Target, a DNA methyltransferase: MNDIRTDFTKNVIALIQSVPRGKVATYGLIARLAGNPRASRQVGWLLHSSTDKYDLPWQRIIKSDGRLSFPSYSSHFMRQKNKLEEEGVSIINGRVDLKIFLWGNDDDL

Starting nanobody (VHH): QLQLVESGGGLVQAGGSMRLSCAASRNVRIVAYGWHRQAPGKQRELVAKIIFGTPSYADSVKGRFTISRDNTKNTVYLQMNSLKVEDTAVYYCAALLPLRPGPYWGQGTQVTVSS

The two are predicted to dock like this:
């Protein structure tokens, strides 16, 4: 009884692996493209549980309003910020400009 | 490594229909397919894309073209209805794989719409 979940999980992992250096995607966008627009929390859980196994570019997945994934006081926030800045993604007040950096528009394929 | 082979092009009268196919050479997880076209003297443009099961279209083809994929055959299709002379172009298939920069491209198939 896990075949439906296995397909969604595989799609989420493949989508995250497809976000290129210097671009970002939101949890909601990944969930929608993977086949379940209501499953953005599950995308977050899969990042948490699967990043080490698949060496996922976890830093490239951010919140729908452009904010990074962690509280600004946390070490994980600084790691995400530093990795994104290394890729050329600008972060201002904890937020990425999605007009510039969001992956999945017509120019990305 | 991965090869994309387009087929189904040819000559068709305006108002007619045509279906393009693009077969991928390997059974791998393809995240997205795209159809692009290049008319004589113009830049190549995206016509349609499908990311897993979610399609999107250029404004010039909405309502006339439909992209679909059959994962059991590793094939993407472009159904083109109500064809116009302006649709005359070489049509290229593109595919995006995880962990690879940029898409893979086919060699193209000619579509000619006569009035």
């Amino acid at each position: 009884m896990n075949d439906i979940r296995t397909d969604f999980t595989k799609n989420v992992i493949a989508l995250i692996q497809s976000v290129p250096r210097g671009k970002v995607a939101t949890y909601g966008l990944i969930a929608r493209l993977a086949g379940n627009p209501r499953a953005s929390r599950q995308v977050g859980w899969l990042l948490h549980s699967s990043t080490d196994k698949y060496d996922l570019p976890w830093q490239r997945i951010i919140k729908s309003d452009g904010r990074l994934s962690f509280p600004s006081y946390s070490s994980h926030f600084m790691r995400q910020k530093n990795k994104l800045e290394e890729e050329g993604v600008s972060i201002i007040n904890g937020r990425v400009d999605l007009k510039i950096f969001l992956w999945g528009n017509d120019d990305d394929l | 490594q991965l090869q994309l082979v387009e087929s189904g092009g040819g000559l068709v009268q305006a108002g007619g229909s045509m279906r393009l196919s693009c077969a991928a050479s390997r059974n791998v997880r393809i995240v997205a397919y795209g159809w692009h076209r290049q008319a004589p003297g113009k830049q190549r443009e995206l016509v349609a894309k499908i990311i897993f099961g979610t399609p999107s279209y250029a404004d010039s083809v909405k309502g006339r073209f439909t992209i679909s994929r059959d994962n059991t055959k590793n094939t993407v299709y472009l159904q083109m209805n109500s064809l116009k002379v302006e649709d005359t172009a070489v049509y290229y298939c593109a595919a995006l794989l995880p962990l690879r920069p940029g898409p893979y491209w086919g060699q193209g198939t000619q579509v000619t719409v006569s009035s």

The site combines a helical surface, including target A14, L15, Q17 and L33, with a loop running from W103 to L109. In the binder's CDR1, R29 and V31 meet target K10, N11 and A14. In CDR2, I51 and F52 cover target L33, N11 and L15, while K49 hydrogen-bonds to the loop's backbone and pairs with target D106. CDR3 lies along target A14, Q17 and S18, and framework residues H36 and L46 also reach the loop.

Numbering is sequential along each chain, not by an antibody scheme. All structures here are predicted, and effects on binding are computed from their interfaces rather than measured.

## Step 1: position 97

The edit is L to V at position 97, a CDR3 residue that only grazes target S18. The modelled interface improves, and V97 enters the working design. Valine grazes S18 too, and binder H36 loses its hydrogen bond to the target L109 backbone, so the contacts do not explain the gain.

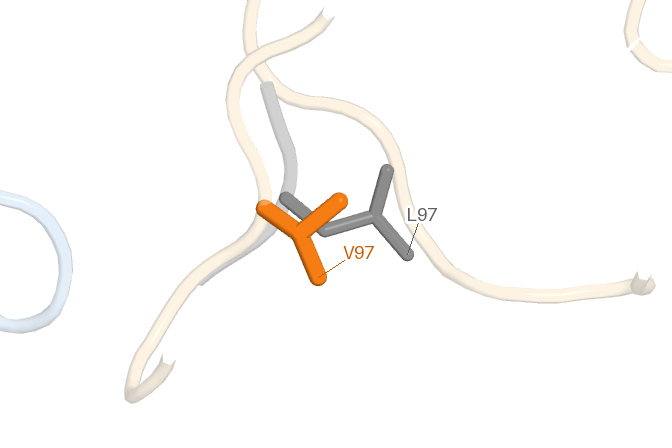
L to V at position 97, old side chain gray and new orange; target residues, blue in close-ups, are too distant to appear here. In every panel, a dashed line is a polar contact in that particular model; the discussion ignores those that don't recur across predictions.

## Step 2: position 98

P to F at position 98 replaces a CDR3 proline resting against target A14 and Q17. By the model, the variant is far less likely to bind, so proline stays. No reliable pose emerges; phenylalanine may fit poorly against the helix, or the loop may need proline's rigidity.

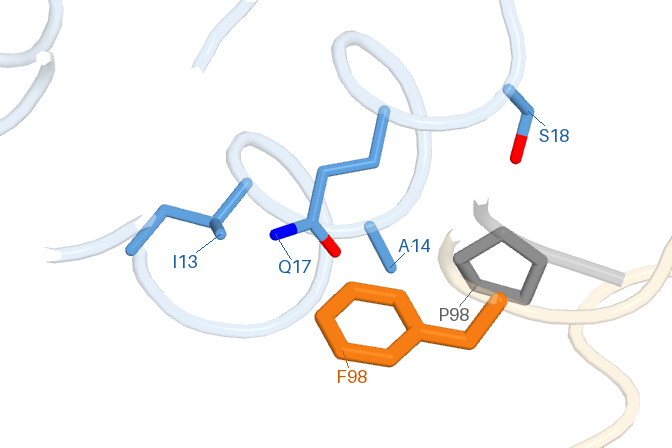
P to F at position 98, overlaid on the earlier pose beside target I13, A14, Q17 and S18.

## Step 3: positions 51, 54 and 99

The edits are I to Y at position 51, T to N at position 54 and L to R at position 99. In CDR2, I51 touches target L33 and T54 has no stable partner; in CDR3, L99 lies against target Q17, sharing a backbone hydrogen bond. The modelled interface improves greatly, and all three edits are carried forward.

Y51 spans target L15, L33, W103 and D108, and hydrogen-bonds to D108. N54 bonds to the target L33 backbone, while R99 keeps the Q17 contacts and bonds to the target Y54 backbone. Binder K49 gains a salt bridge to target D108, and binder F52 reaches target A34. Tyrosine plausibly helps by joining the helical surface to the loop, but this step cannot apportion credit.

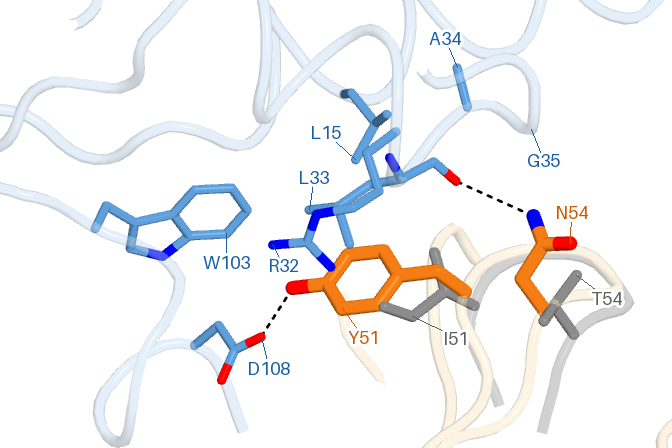
I to Y at position 51 and T to N at position 54, with target residues including L15, L33, W103 and D108.

## Step 4: position 51

Y to L at position 51 removes the ring that contacts target L15, L33, W103 and D108. The modelled interface deteriorates sharply. Leucine reaches only L33 and the pose shifts, with binder K49 losing its bonds to target N105 and D108, and binder F52 leaving target A34. Hydrophobicity alone seems insufficient here.

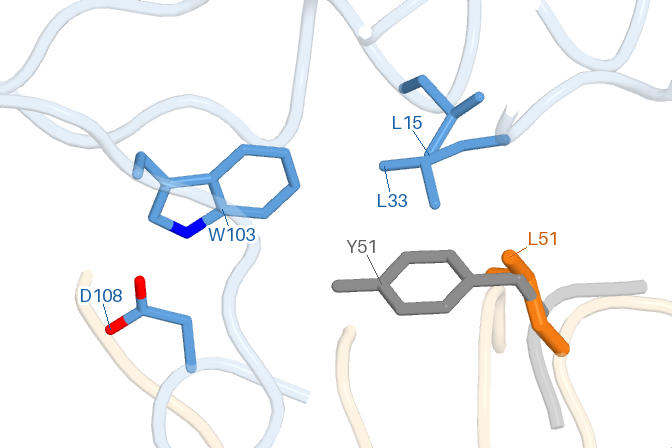
Y to L at position 51, among target L15, L33, W103 and D108.

## Step 5: position 98

Binder P98 now sits against target A14, and the edit is P to N at position 98. The model makes this variant less likely to bind. Asparagine hydrogen-bonds to target Q17 and the A14 backbone, but binder R99 loses its bonds to target Q17 and Y54, and binder V31 leaves target L15. The new bonds apparently do not repay the disturbance nearby.

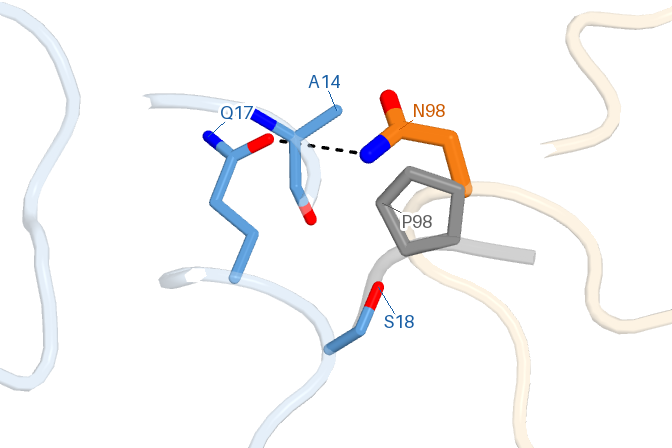
P to N at position 98, beside target A14, Q17 and S18.

## Step 6: position 51

Y to I at position 51 restores the starting residue where tyrosine bridges target L15, L33, W103 and D108. The modelled interface deteriorates. Isoleucine only brushes L33, and binder K49 loses its bonds to target N105 and D108, though binder L46 picks up target D106. This isolated reversal supports a real contribution from tyrosine in step 3.

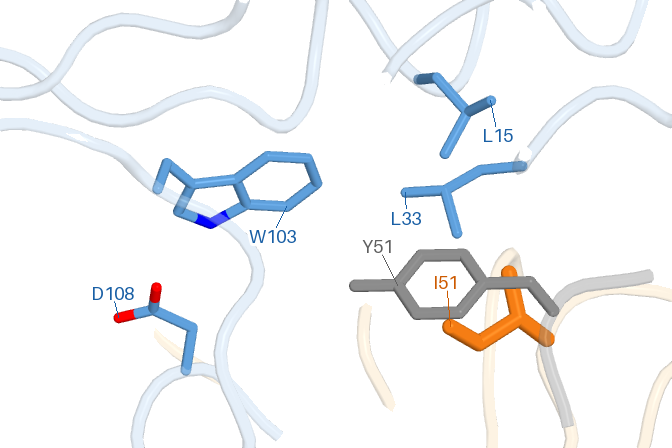
Y to I at position 51, with target L15, L33, W103 and D108.

## Step 7: position 51

Y to E at position 51 exchanges the ring between target L15, L33, W103 and D108 for an acid. Binding becomes far less likely, by the model, and Y51 remains. The complex cannot be placed with confidence; a carboxylate probably suits neither the hydrophobic patch nor acidic D108.

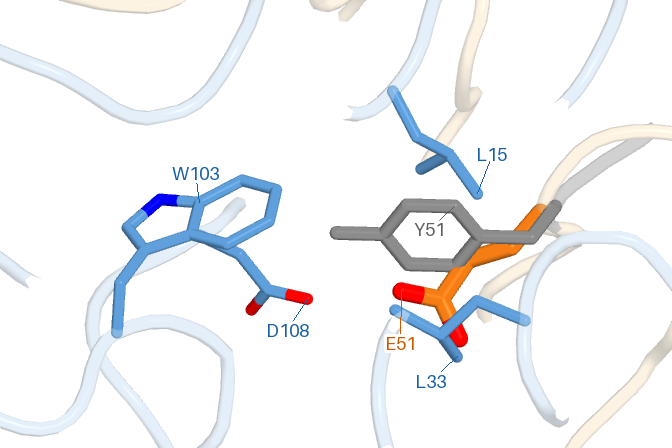
Y to E at position 51, overlaid on the earlier pose with target L15, L33, W103 and D108.

## Step 8: positions 33, 34 and 103

This step combines Y to H at position 33, G to A at position 34 and P to L at position 103. The two CDR1 residues skim target L109, and CDR3's P103 rests on it. The modelled interface deteriorates greatly. Binder L103 keeps that contact and binder A34 remains marginal, but H33 has no stable partner and binder Y51 loses target W103. That indirect loss may matter, though no single edit can be blamed.

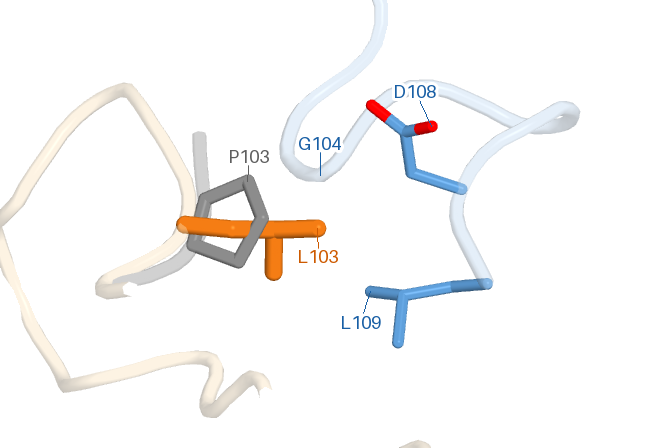
P to L at position 103, with the old binder overlaid on the new pose near target G104, D108 and L109.

## Step 9: position 98

P to S at position 98 puts a small polar residue where proline meets target A14. The result is less likely to bind, by the model. Serine hydrogen-bonds to target S18 in a shifted pose. Contacts form with the target loop, but binder V31 leaves target A14 and L15, and binder K49 loses its bond to target N105. Proline may help hold the binder in register.

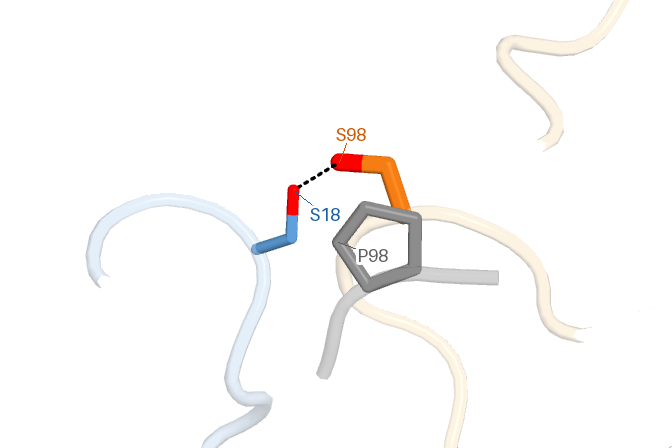
P to S at position 98 beside target S18, with the old binder overlaid on the new pose.

## Step 10: position 33

Y to F at position 33 removes the hydroxyl from a residue just within reach of target L109. The modelled interface is essentially unchanged, and the working design keeps Y33. Phenylalanine makes the same faint contact, suggesting the hydroxyl contributes little.

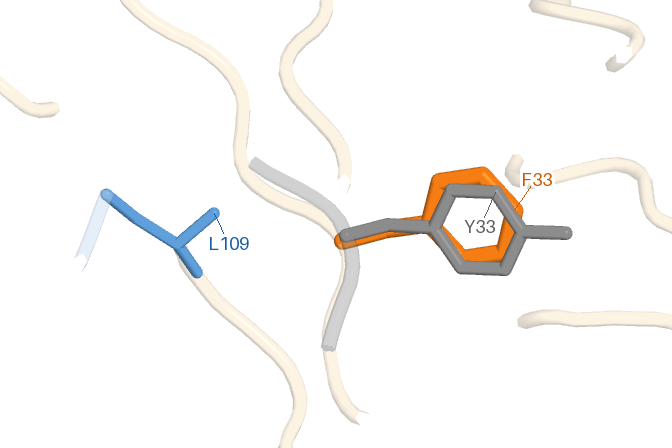
Y to F at position 33, near target L109.

## Step 11: position 98

With P to I at position 98, a branched side chain replaces the ring on target A14. The modelled interface deteriorates severely. Isoleucine still touches A14, as binder F52 now does, but binder V31 loses target A14 and L15, and binder Y51 loses target W103. Keeping the local contact seems not to preserve the surrounding fit.

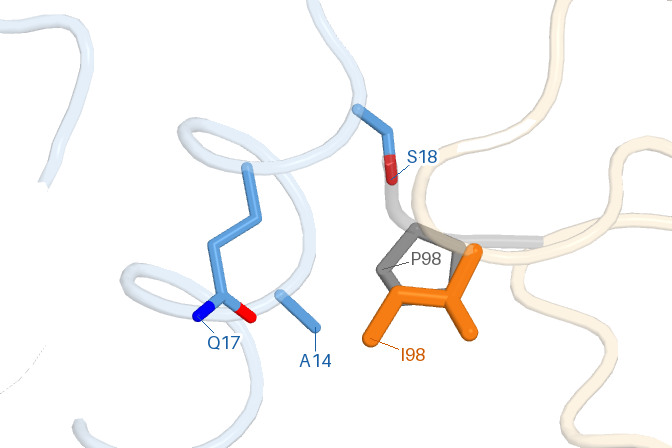
P to I at position 98, with target A14, Q17 and S18.

## Step 12: positions 49, 96 and 99

The edits are K to S at position 49, L to I at position 96 and R to K at position 99. K49 engages target N105, D108 and L109; L96 touches target S18 and W103; R99 bonds to target Q17 and Y54. By the model, this combination is much less likely to bind.

S49 keeps only a faint touch on L109, I96 moves onto L109, and K99 holds Q17 without Y54. Binder Y51 also loses target D108, and binder P103 leaves target L109. Releasing D108 is a plausible cost, although the edits are not separated.

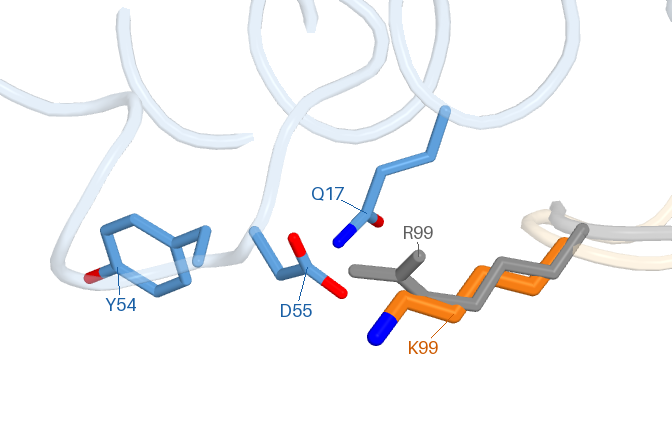
R to K at position 99, with target Q17, Y54 and D55.

## Step 13: positions 51, 97 and 99

Y to I at position 51 comes with V to G at position 97 and R to A at position 99. Y51 spans the patch around target L33 and W103, V97 grazes target S18, and R99 holds target Q17 and Y54. The modelled interface deteriorates greatly, leaving no dependable pose. I51 is already unfavorable alone; a more flexible CDR3 lacking arginine's reach may add to the cost.

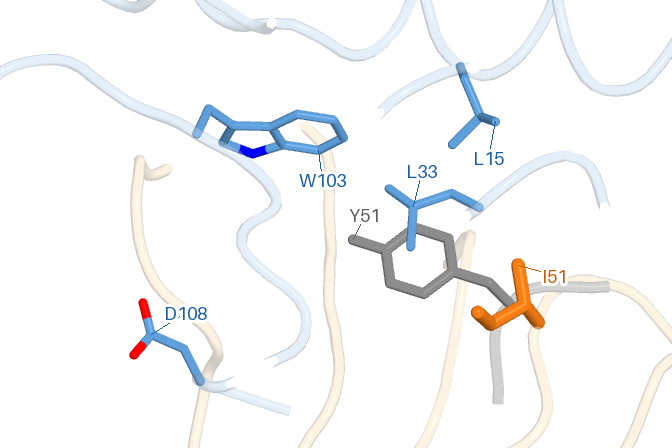
Y to I at position 51, beside target L15, L33, W103 and D108.

## Step 14: positions 29, 52 and 96

Here the edits are R to W at position 29, F to V at position 52 and L to F at position 96. R29 hydrogen-bonds to target N11, F52 covers target N11, L15 and A34, and L96 meets target S18 and W103. The model finds binding far less likely and settles on no clear pose. Removing one ring while adding bulk elsewhere may spoil the shape match.

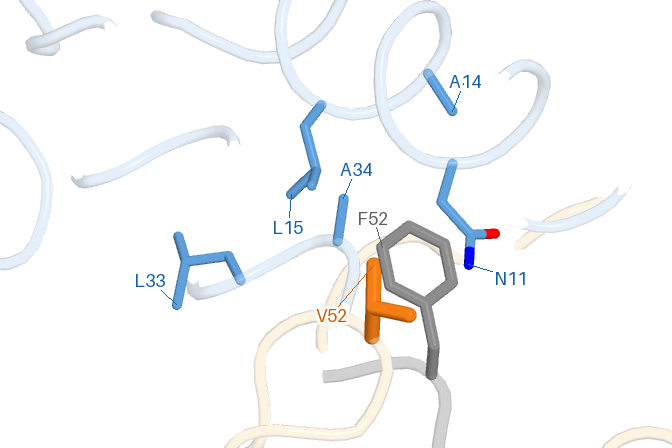
F to V at position 52, with target N11, A14, L15, L33 and A34.

## Step 15: positions 52, 96 and 103

F to R at position 52, L to S at position 96 and P to T at position 103 replace residues whose target partners include L15, W103 and L109, respectively. A large deterioration of the modelled interface follows. The pose is too uncertain to read, but polar side chains probably suit these nonpolar partners poorly.

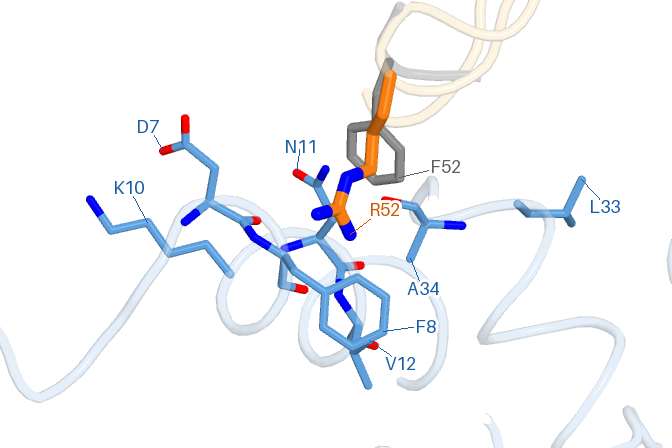
F to R at position 52, overlaid on the earlier pose with target residues including N11, L33 and A34.

## Step 16: positions 33, 34 and 94

The step makes Y to I at position 33, G to S at position 34 and A to L at position 94, at the base of CDR3. Each old residue lightly touches target L109. The variant is far less likely to bind, by the model, and has no trustworthy placement. Altered packing within the nanobody is one possible cause.

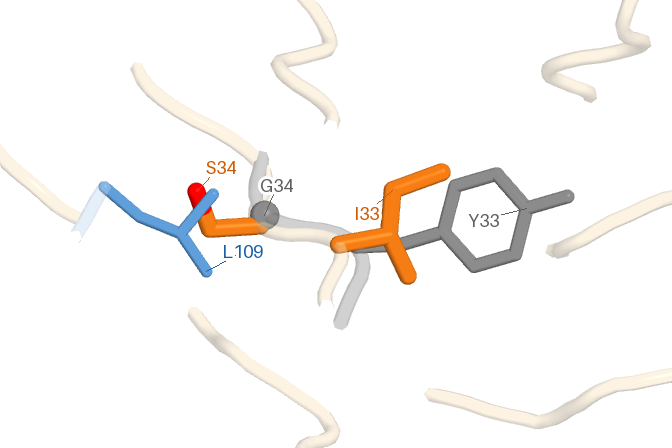
Y to I at position 33 and G to S at position 34, overlaid on the earlier pose near target L109.

## Step 17: position 34

G to F at position 34 adds a ring where glycine skims target L109. The modelled interface deteriorates. In a different pose, F34 lies against target L15, L33 and W103. Binder Y51 occupies that patch in the working design, so the rings may compete for it.

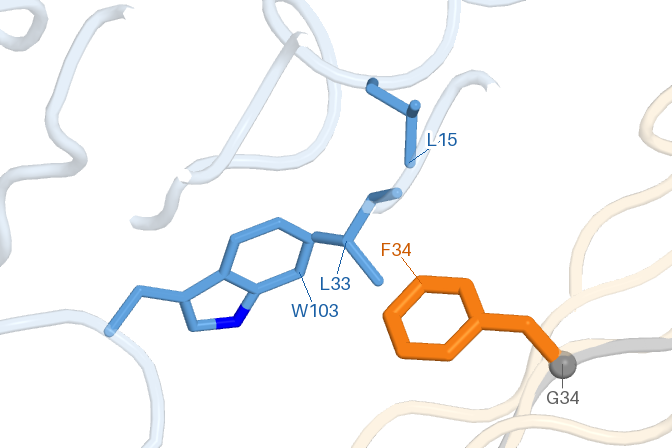
G to F at position 34 with target L15, L33 and W103, the old binder overlaid on the new pose.

## Step 18: position 98

P to Y at position 98 swaps the proline on target A14 for a phenol. Binding is less likely, by the model, and the working design is still that of step 3. Tyrosine touches A14 and hydrogen-bonds to target Q17, but binder V31 loses target A14 and L15, and binder Y51 loses target W103. Losses elsewhere again appear to outweigh a local gain.

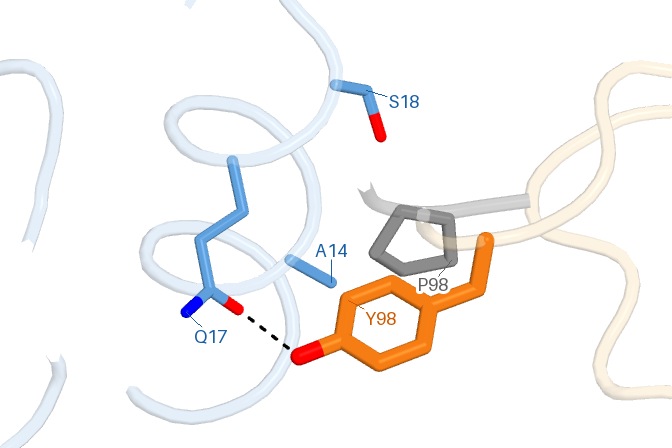
P to Y at position 98, beside target A14, Q17 and S18.

## Step 19: position 54

N to D at position 54 replaces a residue hydrogen-bonded to the target L33 backbone. The modelled interface improves, and D54 joins the working design. Aspartate has no persistent target contact. Binder A32 now meets target L109, and binder R29 reaches target A14 while nearing the like charge of target K10. Longer-range attraction to target R32 is conceivable, but the contacts give no clear explanation.

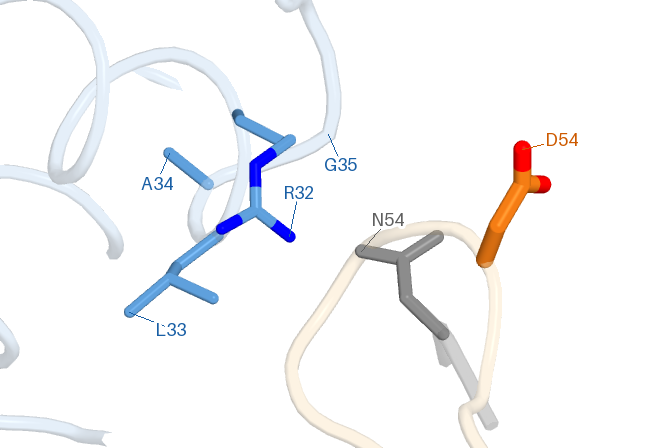
N to D at position 54, near target R32, L33, A34 and G35.

## What the predictions favor

The best design overall: QLQLVESGGGLVQAGGSMRLSCAASRNVRIVAYGWHRQAPGKQRELVAKIYFGDPSYADSVKGRFTISRDNTKNTVYLQMNSLKVEDTAVYYCAALVPRRPGPYWGQGTQVTVSS

It carries Y51, D54, V97 and R99. Its interface is confidently predicted, and by the model it is far more likely to bind than the starting nanobody.

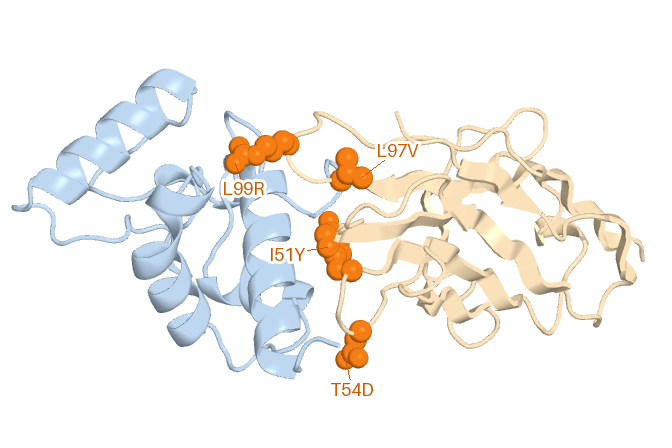
The final complex, target pale blue and binder pale orange, with side chains that differ from the start as orange spheres.

The predictions favor a binder that holds the helical surface and the terminal loop together. The clearest preference is tyrosine at position 51, with its ring on target L15, L33 and W103 and a hydrogen bond to D108; leucine, isoleucine and glutamate all fare worse. Position 98 favors proline against target A14. Every replacement tried is poorer, even those adding hydrogen bonds, and each with a readable pose separates binder V31 from target L15.

Other preferences rest on contacts and combined edits, so they are less certain. They point to a long cation at binder position 49 for target D108 and the loop backbone, an aromatic at 52 over target L15 and A34, and arginine at 99 to reach the backbone of target Y54 and D55. Nonpolar L96 and P103 on the binder cover target W103 and L109. At the margins, binder V97 and D54 are favored despite little direct contact, and position 33 accepts tyrosine or phenylalanine.

The predictions argue against a bulky ring at binder position 34, polar replacements across the hydrophobic contacts, and new local bonds that cost the surrounding fit.